The starting design was a helical minibinder of 70 residues, and modelling found no settled way for it to sit on its target, a FAS1 domain-containing protein from Mucilaginibacter. Every structure and outcome here is a prediction, with no affinity measurement behind it.

Target sequence: MKKLLFMLFIVTASGGLCAQKSFAQAPVLLSGINDESDYYKFAALVRSAGIEADLKTAGTYTSLAPHNVLFRNMAPEKLDSLQNDKAKLAMVLKAHIIKGKFTKADIIKKLSLGKGKATLTNLLGQPLKLSLGADKALVVTDIKGNKANFLKFDITDPQGVIHGIDNVLMIGK

Starting binder: QGPSWEEVYAEARKLSRAFKDVLDTEEGQKIFFKFRRSMNQFRFYGSPEEFMEKLEEFRKELEEYLESQQ

Modelled complex:
């Protein structure tokens, strides 16, 4: 009992490496995405959008992060609209975020139980429809009919999980 | 003898790095996204041989794209 408590205390004290920089230095949303990630631009937008309270209220959440090139290719007026309209930016970003942690395995299970179809609800209360295509590719479709394929699953994040996608939801290409 | 999973994953990582060089164009991005989607499907098929065949198809598609840019 004393050894186990002491070992636990030593681990937590040694957790200076684990309490490391990612927690002690900043309350950073989506800290599972660093500056070298293919999804960094989405994380940067989330961090600047003023939606921290909504994400804190959700507790655990799943983020569908568009690949960086999708923001790079965006028409300048569309990108300016996102960056200069905080309400619109918050709305678009919340369209990509789902309350609860849904790993790839969780999504596959929901699709299996739903005979190849499942619905998740984003932070705007809108349905995100999940389906398998003819090639067994996982596709998400939003309320506006934008479709995205999954590029990467299960990016680790302290507040849940992040998946990479190949389209920007709500506003499309 | 067929490829091992280790060989398949090594080839996939090599190809992923090569595709980063073509992300500056819409056409290159389309090939890359098709490649990435296929990488996520193979967990449903489970064969190293099938996976390697798909990687060879993507390698050829990448090579054809790079030749078309010269």
């Amino acid at each position: 009992m004393k050894k186990l408590l002491f070992m636990l205390f030593i681990v937590t004290a040694s957790g200076g490496l684990c309490a490391q920089k990612s927690f002690a230095q900043a309350p950073v949303l989506l800290s599972g995405i660093n500056d070298e990630s293919d999804y960094y631009k989405f994380a940067a937008l989330v961090r600047s959008a003023g939606i921290e309270a909504d994400l804190k209220t959700a507790g655990t959440y799943t983020s569908l992060a568009p690949h960086n090139v999708l923001f790079r290719n965006m028409a300048p007026e569309k990108l300016d609209s996102l960056q200069n309209d905080k309400a619109k930016l918050a709305m678009v970003l919340k369209a990509h975020i789902i309350k609860g942690k849904f790993t790839k395995a969780d999504i596959i299970k929901k699709l299996s139980l739903g005979k190849g179809k499942a619905t998740l609800t984003n932070l705007l209360g809108q349905p995100l429809k999940l389906s398998l295509g003819a090639d067994k590719a996982l596709v998400v479709t939003d309320i506006k009919g934008n479709k995205a394929n999954f590029l990467k699953f299960d990016i680790t994040d302290p507040q849940g999980v992040i998946h990479g996608i190949d389209n920007v939801l709500m506003i499309g290409k | 003898q067929g490829p091992s999973w280790e060989e398949v994953y090594a080839e996939a990582r090599k190809l992923s790095r090569a595709f980063k060089d073509v992300l500056d164009t819409e056409e290159g991005q389309k090939i890359f996204f098709k490649f990435r989607r296929s990488m996520n499907q193979f967990r449903f098929y489970g064969s190293p041989e099938e996976f390697m065949e798909k990687l060879e198809e993507f390698r050829k598609e990448l090579e054809e794209y790079l030749e078309s840019q010269q």

Each variant was made from, and compared with, the best design so far, called the template. Mutations always refer to the binder.

## Variant 1: N40D

N40D scored about level with the starting design. It put a negative charge on the second helix in place of a neutral amide. Neither design had a reliable pose from which to read contacts, and the template stayed unchanged.

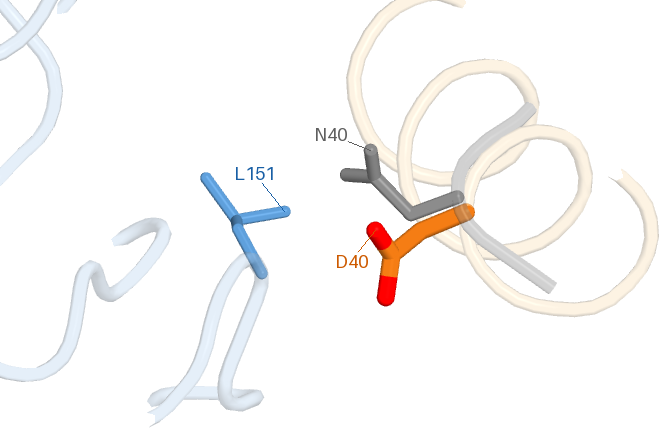
N40D near target Leu151, with the old binder laid onto the new pose, the old side chain in gray, the new one in orange and the target in blue. Throughout, dashed lines are the polar contacts of just the one model drawn; the description keeps to bonds found in a majority of the models.

## Variant 2: D24E+R37Q+R43Q

D24E+R37Q+R43Q gave a predicted loss and was dropped. It lengthened an acidic loop residue and removed two positive charges from the second helix. The binder's placement was uncertain before and after, so no contact could account for the result.

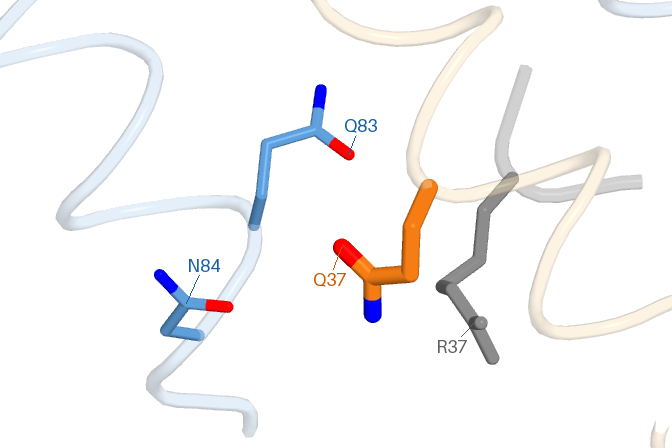
R37Q with target Gln83 and Asn84, the old binder laid onto the new pose.

## Variant 3: Q41A

Q41A was expected to enhance affinity and became the template. The binder now took a definite position, with its Ala41 resting against Ala137 on a target strand. Two alanines allow a close approach of helix and strand, which the longer glutamine may have obstructed.

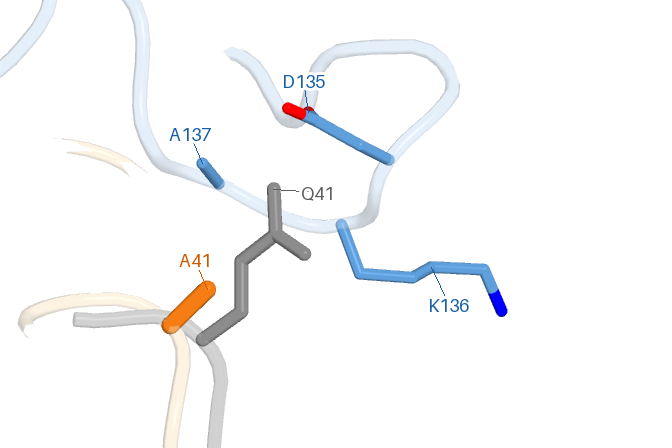
Q41A with target Asp135, Lys136 and Ala137.

## Variant 4: K20T+F42Q+F44L

K20T+F42Q+F44L scored far below the template and was discarded. Binder Lys20 had formed a salt bridge with target Asp38, while binder Phe42 had grazed target Lys104 and binder Phe44 had leaned on target Lys136. The variant had no dependable pose. Losing a charge pair and two aromatic rings could explain that, but their effects could not be separated.

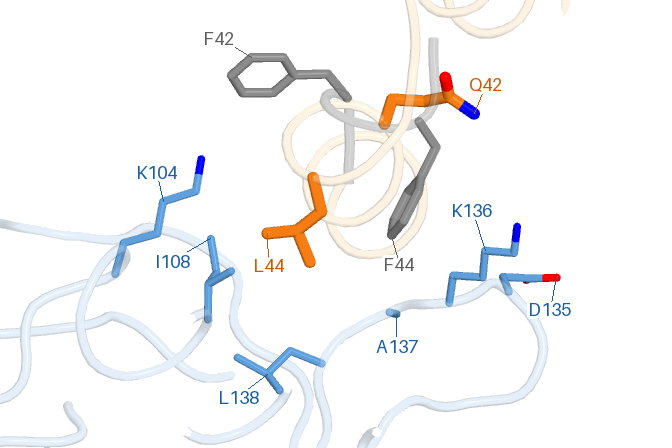
F42Q and F44L with target residues including Lys104, Ile108 and Lys136.

## Variant 5: F32Y

F32Y brought a predicted gain and was kept. Binder Phe32 had packed against target His67, whereas the tyrosine only brushed target His67 and Asp38. A hydroxyl may suit these polar neighbours, although such light contacts did not really explain the gain.

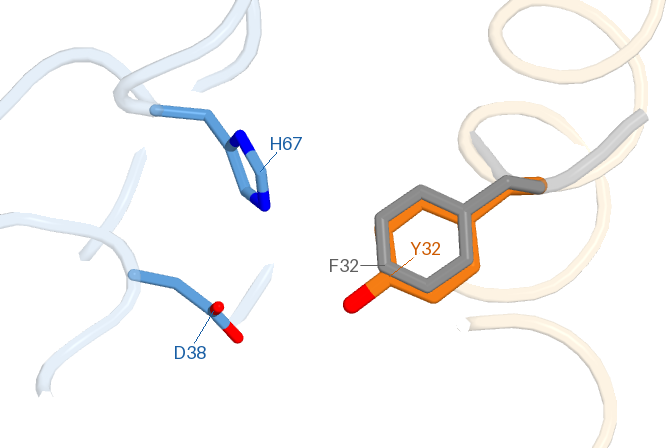
F32Y beside target Asp38 and His67.

## Variant 6: E26M+R37Q+N40H+A41V

E26M+R37Q+N40H+A41V was expected to reduce affinity sharply. Binder Glu26 had only skimmed target Asn73, but the other three were more involved. Binder Arg37 had paired with target Asp135 and lain against target Ala137 and Asn149. Binder Asn40 had hydrogen-bonded to the backbone of target Phe150 and Leu151 and contacted target Phe153.

The mutations removed the arginine's charge, replaced the amide with a ring and put a branched valine where alanine had met target Ala137. Any of these might have cost the binder its defined pose, and none of the four was kept.

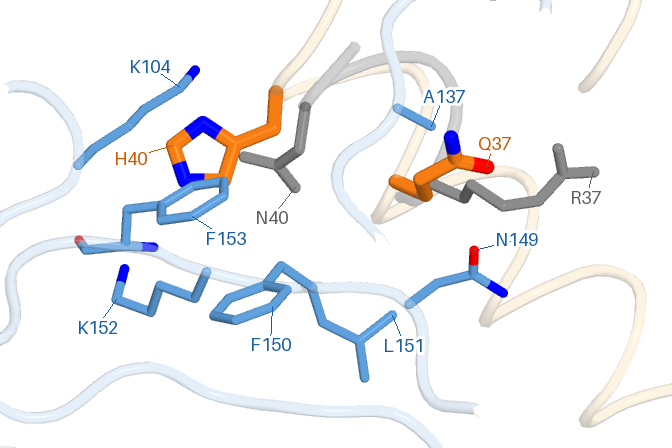
R37Q and N40H with target residues including Ala137, Asn149, Phe150 and Leu151.

## Variant 7: R36L

R36L left predicted affinity about unchanged, so the template stood. Leucine still packed against target Leu151 but could not make the arginine's hydrogen bond to that residue's backbone. The pose shifted, giving binder Asn40 a backbone hydrogen bond to target Lys104 and separating binder Arg43 from that lysine's like charge. These effects may have cancelled out.

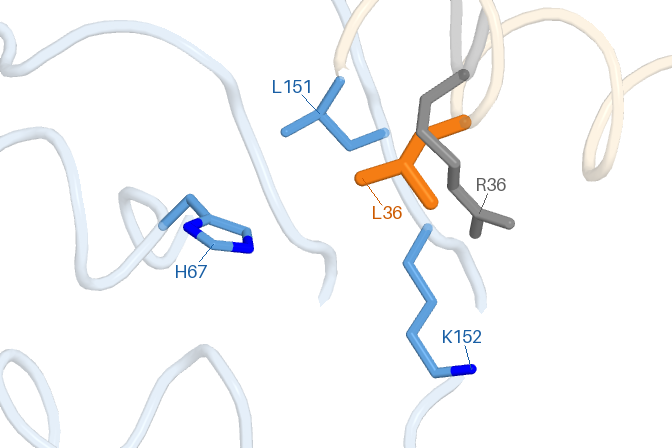
R36L with target His67, Leu151 and Lys152.

## Variant 8: D21K+R36L+F44T+E50Q

D21K+R36L+F44T+E50Q scored above the template and replaced it. Binder positions 21, 44 and 50 had no consistent target contact in either design, and binder Leu36 again lay against target Leu151. As the pose moved, binder Arg37 gained a salt bridge with target Asp166, binder Asn40 settled against target Leu151, and binder Arg43 left target Lys104. Since R36L alone had been neutral, at least one companion mutation probably helped indirectly.

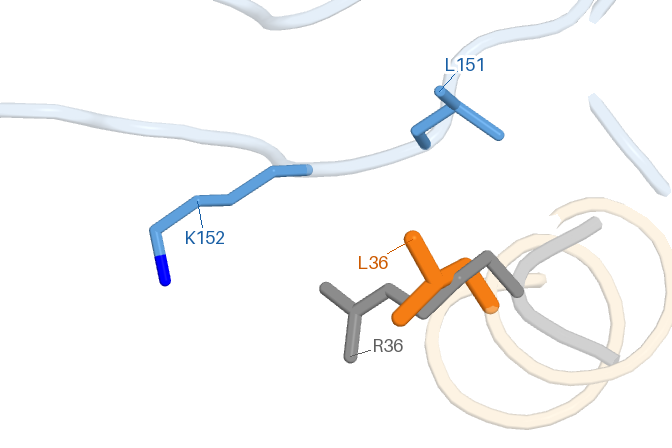
R36L beside target Leu151 and Lys152.

## Variant 9: S16D+F33L+R37K+S38I

With S16D+F33L+R37K+S38I came a predicted gain, and all four were carried forward. Binder Leu33 kept the phenylalanine's contacts with target His67 and Val69 but not those with Leu70, Leu151 and Asp166. Binder Lys37 stayed against target Ala137 and Asn149 without the arginine's salt bridges. Binder Ile38 reached target Asp135, which serine had not, and position 16 remained out of contact.

Elsewhere, binder Asn40 hydrogen-bonded to the target backbone at Phe150 instead of Leu151, and binder Tyr45 met target Lys136. Binder Tyr32 and Phe42 lost their packing against target His67 and Ile108, respectively. No single mutation could be credited for this mixed exchange.

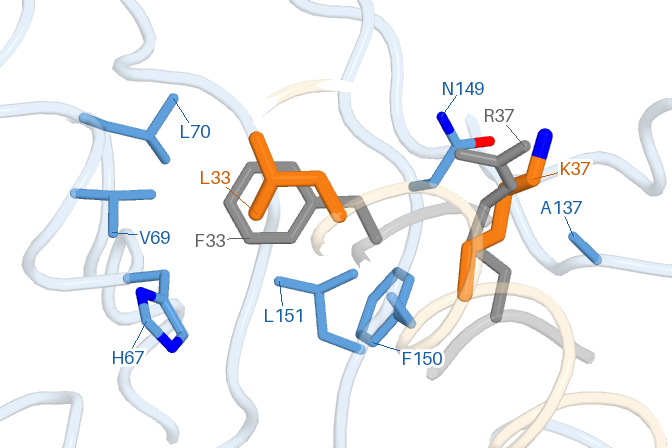
R37K and F33L with target residues including His67, Val69, Ala137 and Asn149.

## Variant 10: Q29H

Q29H scored on a par with the template and was not adopted. Like glutamine, histidine hydrogen-bonded to target Asn73, and its ring also packed against target Val69, Arg72 and Asn73. Binder Tyr45 gained contact with target Leu138. The shared hydrogen bond may have mattered more than the added surface.

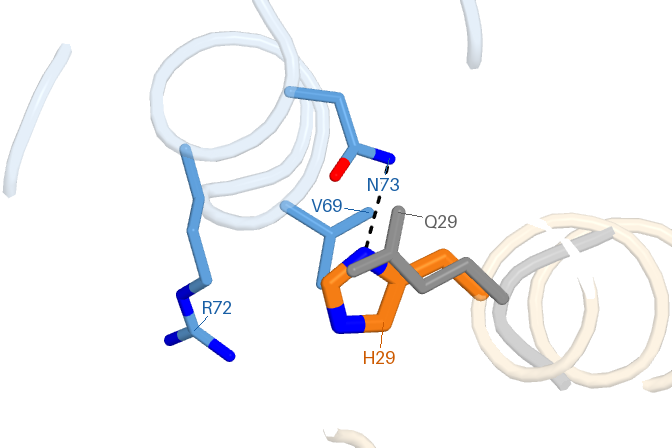
Q29H with target Val69, Arg72 and Asn73.

## Variant 11: G2L+E26K+T44V+P48L

G2L+E26K+T44V+P48L produced a large predicted loss and was rejected. Binder Thr44 had by now come to rest on target Lys104, and valine contacted target Ile108 instead. Binder position 26 still only grazed target Asn73, while positions 2 and 48 stayed off the interface. Binder Phe42 replaced Ile38 against target Asp135, and binder Tyr45 reached target Ile108.

These modest changes did not explain so large a drop. Replacing glycine and proline might have affected the binder's own conformation.

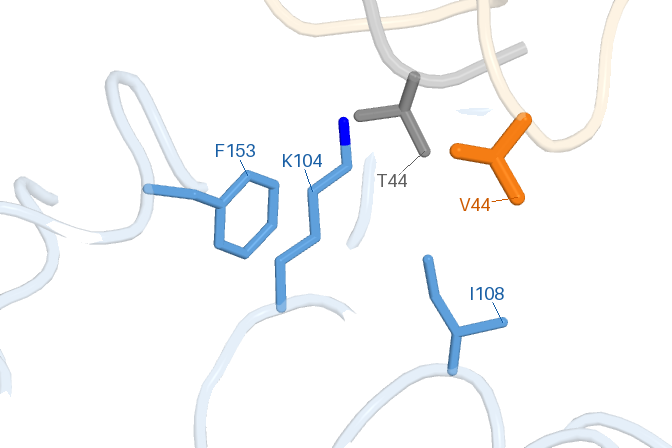
T44V with target Lys104, Ile108 and Phe153.

## Variant 12: L36M

L36M was expected to reduce affinity, so leucine stayed. Both side chains packed against target Leu151, leaving no obvious lost contact to blame. Methionine is more flexible and may have fitted this hydrophobic spot less firmly, although the equally long or longer arginine had been tolerated in an earlier template.

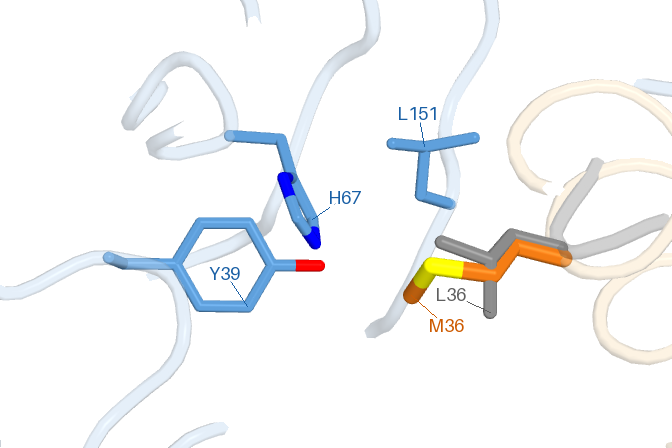
L36M with target Tyr39, His67 and Leu151.

## Variant 13: K14A

K14A made no appreciable difference to predicted affinity and was not retained. Neither lysine nor alanine at this first-helix position touched the target consistently, which fitted the neutral result.

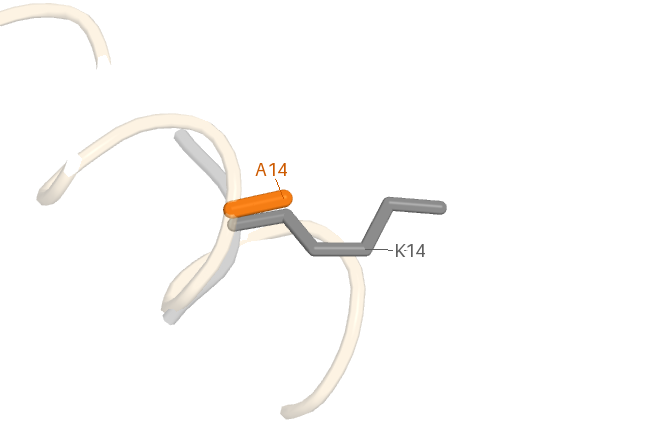
K14A, with no target residue close enough to be drawn.

## Variant 14: Q29N+L33W+L36M+N40W

Q29N+L33W+L36M+N40W scored far below the template, lost any reliable pose and was set aside. All four positions had touched the target: binder Gln29 at target Asn73, Leu33 at target His67 and Val69, Leu36 at target Leu151, and Asn40 at target Phe150, Leu151 and Phe153. Two bulky tryptophans probably crowded this face and disrupted the asparagine's hydrogen bond to the target backbone. Only L36M had been tested alone, and it had been unfavorable.

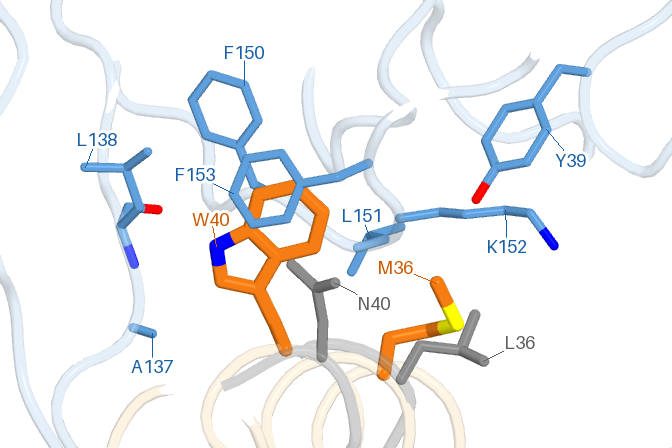
N40W and L36M laid onto the earlier design's pose, with target residues including Phe150, Leu151 and Phe153.

## Variant 15: A10R+K30A+Y45F

A10R+K30A+Y45F was expected to enhance affinity and became the new template. Binder Tyr45 had packed against target Lys136, and phenylalanine kept that contact while adding target Ile108, Leu132 and Leu138. Without a hydroxyl, the ring plausibly settled more easily into this hydrophobic patch. Binder Tyr32 also regained target His67. Binder positions 10 and 30 made no lasting contact, but a contribution from them could not be excluded.

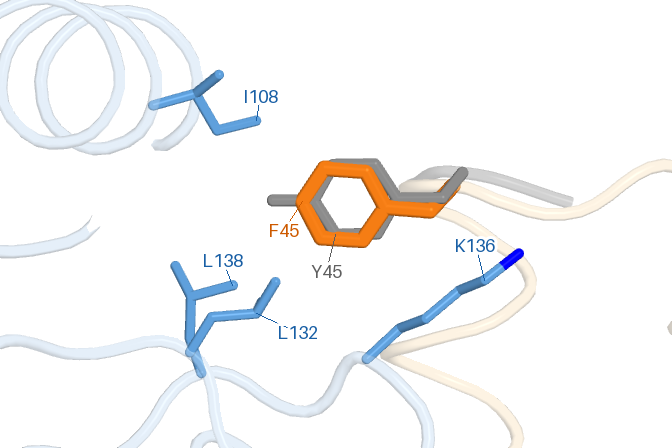
Y45F with target Ile108, Leu132, Lys136 and Leu138.

## Variant 16: K20V+L36I+K37R+T44D

For K20V+L36I+K37R+T44D the predicted loss was large, and the template was retained. Binder Val20 could not form the salt bridge with target Asp38, binder Ile36 hardly reached target Leu151, and binder Asp44 lost the threonine's contact with target Lys104. Binder Arg37 kept target Ala137 and Asn149 and added Leu151.

The pose shifted, bringing binder Leu23 onto target Val69 and Arg72 and giving binder Asp24 a backbone hydrogen bond to target Asn73. These gains apparently did not compensate, as binder Asn40 also lost target Phe150 and Phe153, and binder Tyr32 left target His67.

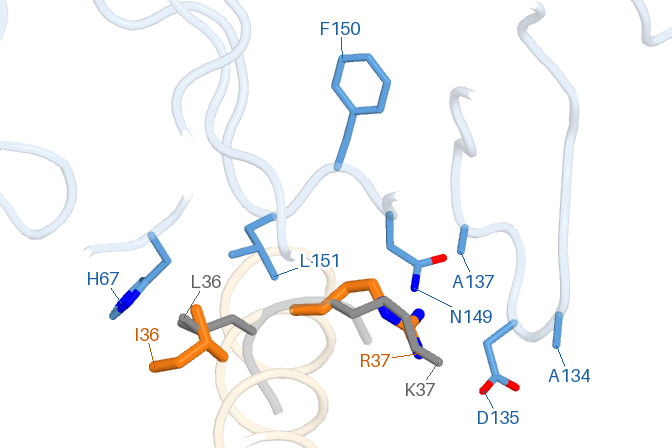
K37R and L36I with target residues including Asp135, Ala137, Asn149 and Leu151.

## Variant 17: Y9E

Y9E scored above the template and was carried forward. Neither residue at this first-helix position had a steady partner on the target. Binder Tyr32 lost its packing with target His67, and binder Asp16 came near the like charge of target Asp38. The contacts therefore offered no explanation for the gain.

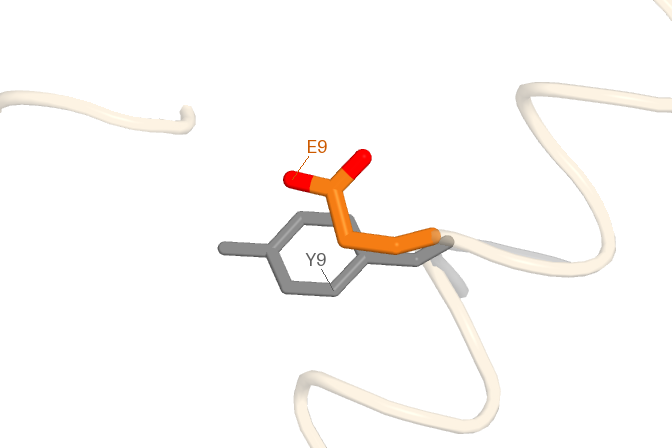
Y9E, with no target residue near enough to be drawn.

## Variant 18: T44E

T44E gave a predicted loss and was not kept. Glutamate preserved the threonine's packing against target Lys104, formed a salt bridge with it and also touched target Ile108. The contacts looked favorable, but the cost of partly burying a charge beside a hydrophobic residue may have outweighed them.

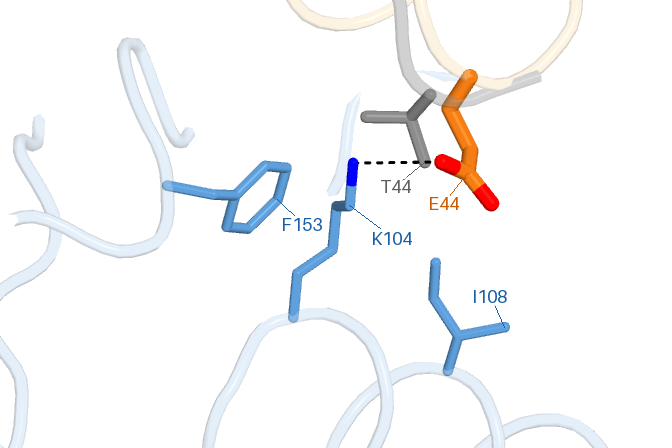
T44E with target Lys104, Ile108 and Phe153.

## The final design

The best design was variant 17, which scored far above the start and had a confidently modelled interface. It carried Y9E+A10R+S16D+D21K+K30A+F32Y+F33L+R36L+R37K+S38I+Q41A+F44T+Y45F+E50Q.

Final binder: QGPSWEEVEREARKLDRAFKKVLDTEEGQAIYLKFLKIMNAFRTFGSPEQFMEKLEEFRKELEEYLESQQ

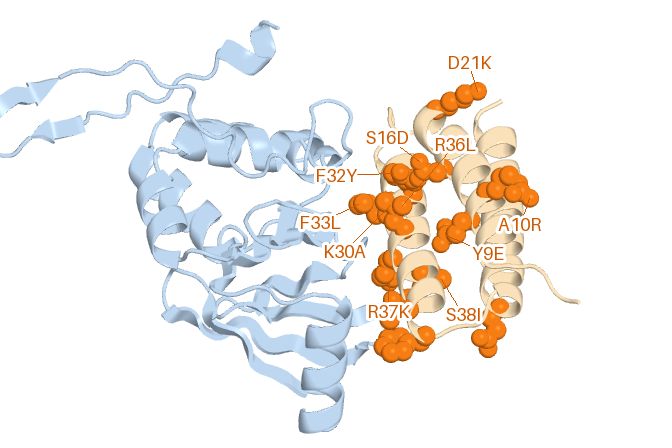
The final complex, with the target in pale blue, the binder in pale orange and the side chains that differ from the start as orange spheres.

## What this target wanted from a binder

The predictions favored an interface carried by the binder's second helix. The clearest preference was for a small residue at binder position 41, where alanine met target Lys136 and Ala137. Beside it, binder Asn40 offered a compact hydrogen-bonding group to the backbone of target Phe150 while packing against target Leu151 and Phe153.

Hydrophobic side chains were favored along the same face: Leu33 against target His67 and Val69, Leu36 against target Leu151, Ile38 against target Asp135, and Phe45 among target Ile108, Leu132, Lys136 and Leu138. Positive binder residues matched the target's acids, with Lys20 pairing with target Asp38 and, in the final model, Lys37 with target Asp135. Binder position 29 accepted glutamine or histidine as a hydrogen-bond partner for target Asn73, and binder Leu23 added a backbone hydrogen bond to target Arg72. At binder position 44, a small, neutral, polar threonine suited target Lys104.

Single mutations argued against glutamine at binder position 41, methionine at 36 and glutamate at 44. Combined mutations warned, less certainly, against tryptophan at 33, bulky rings at 40, valine or aspartate at 44, and removing the positive charge at 20 or 37. The predictions favored preserving the close fit of this helix over simply adding contacts to it.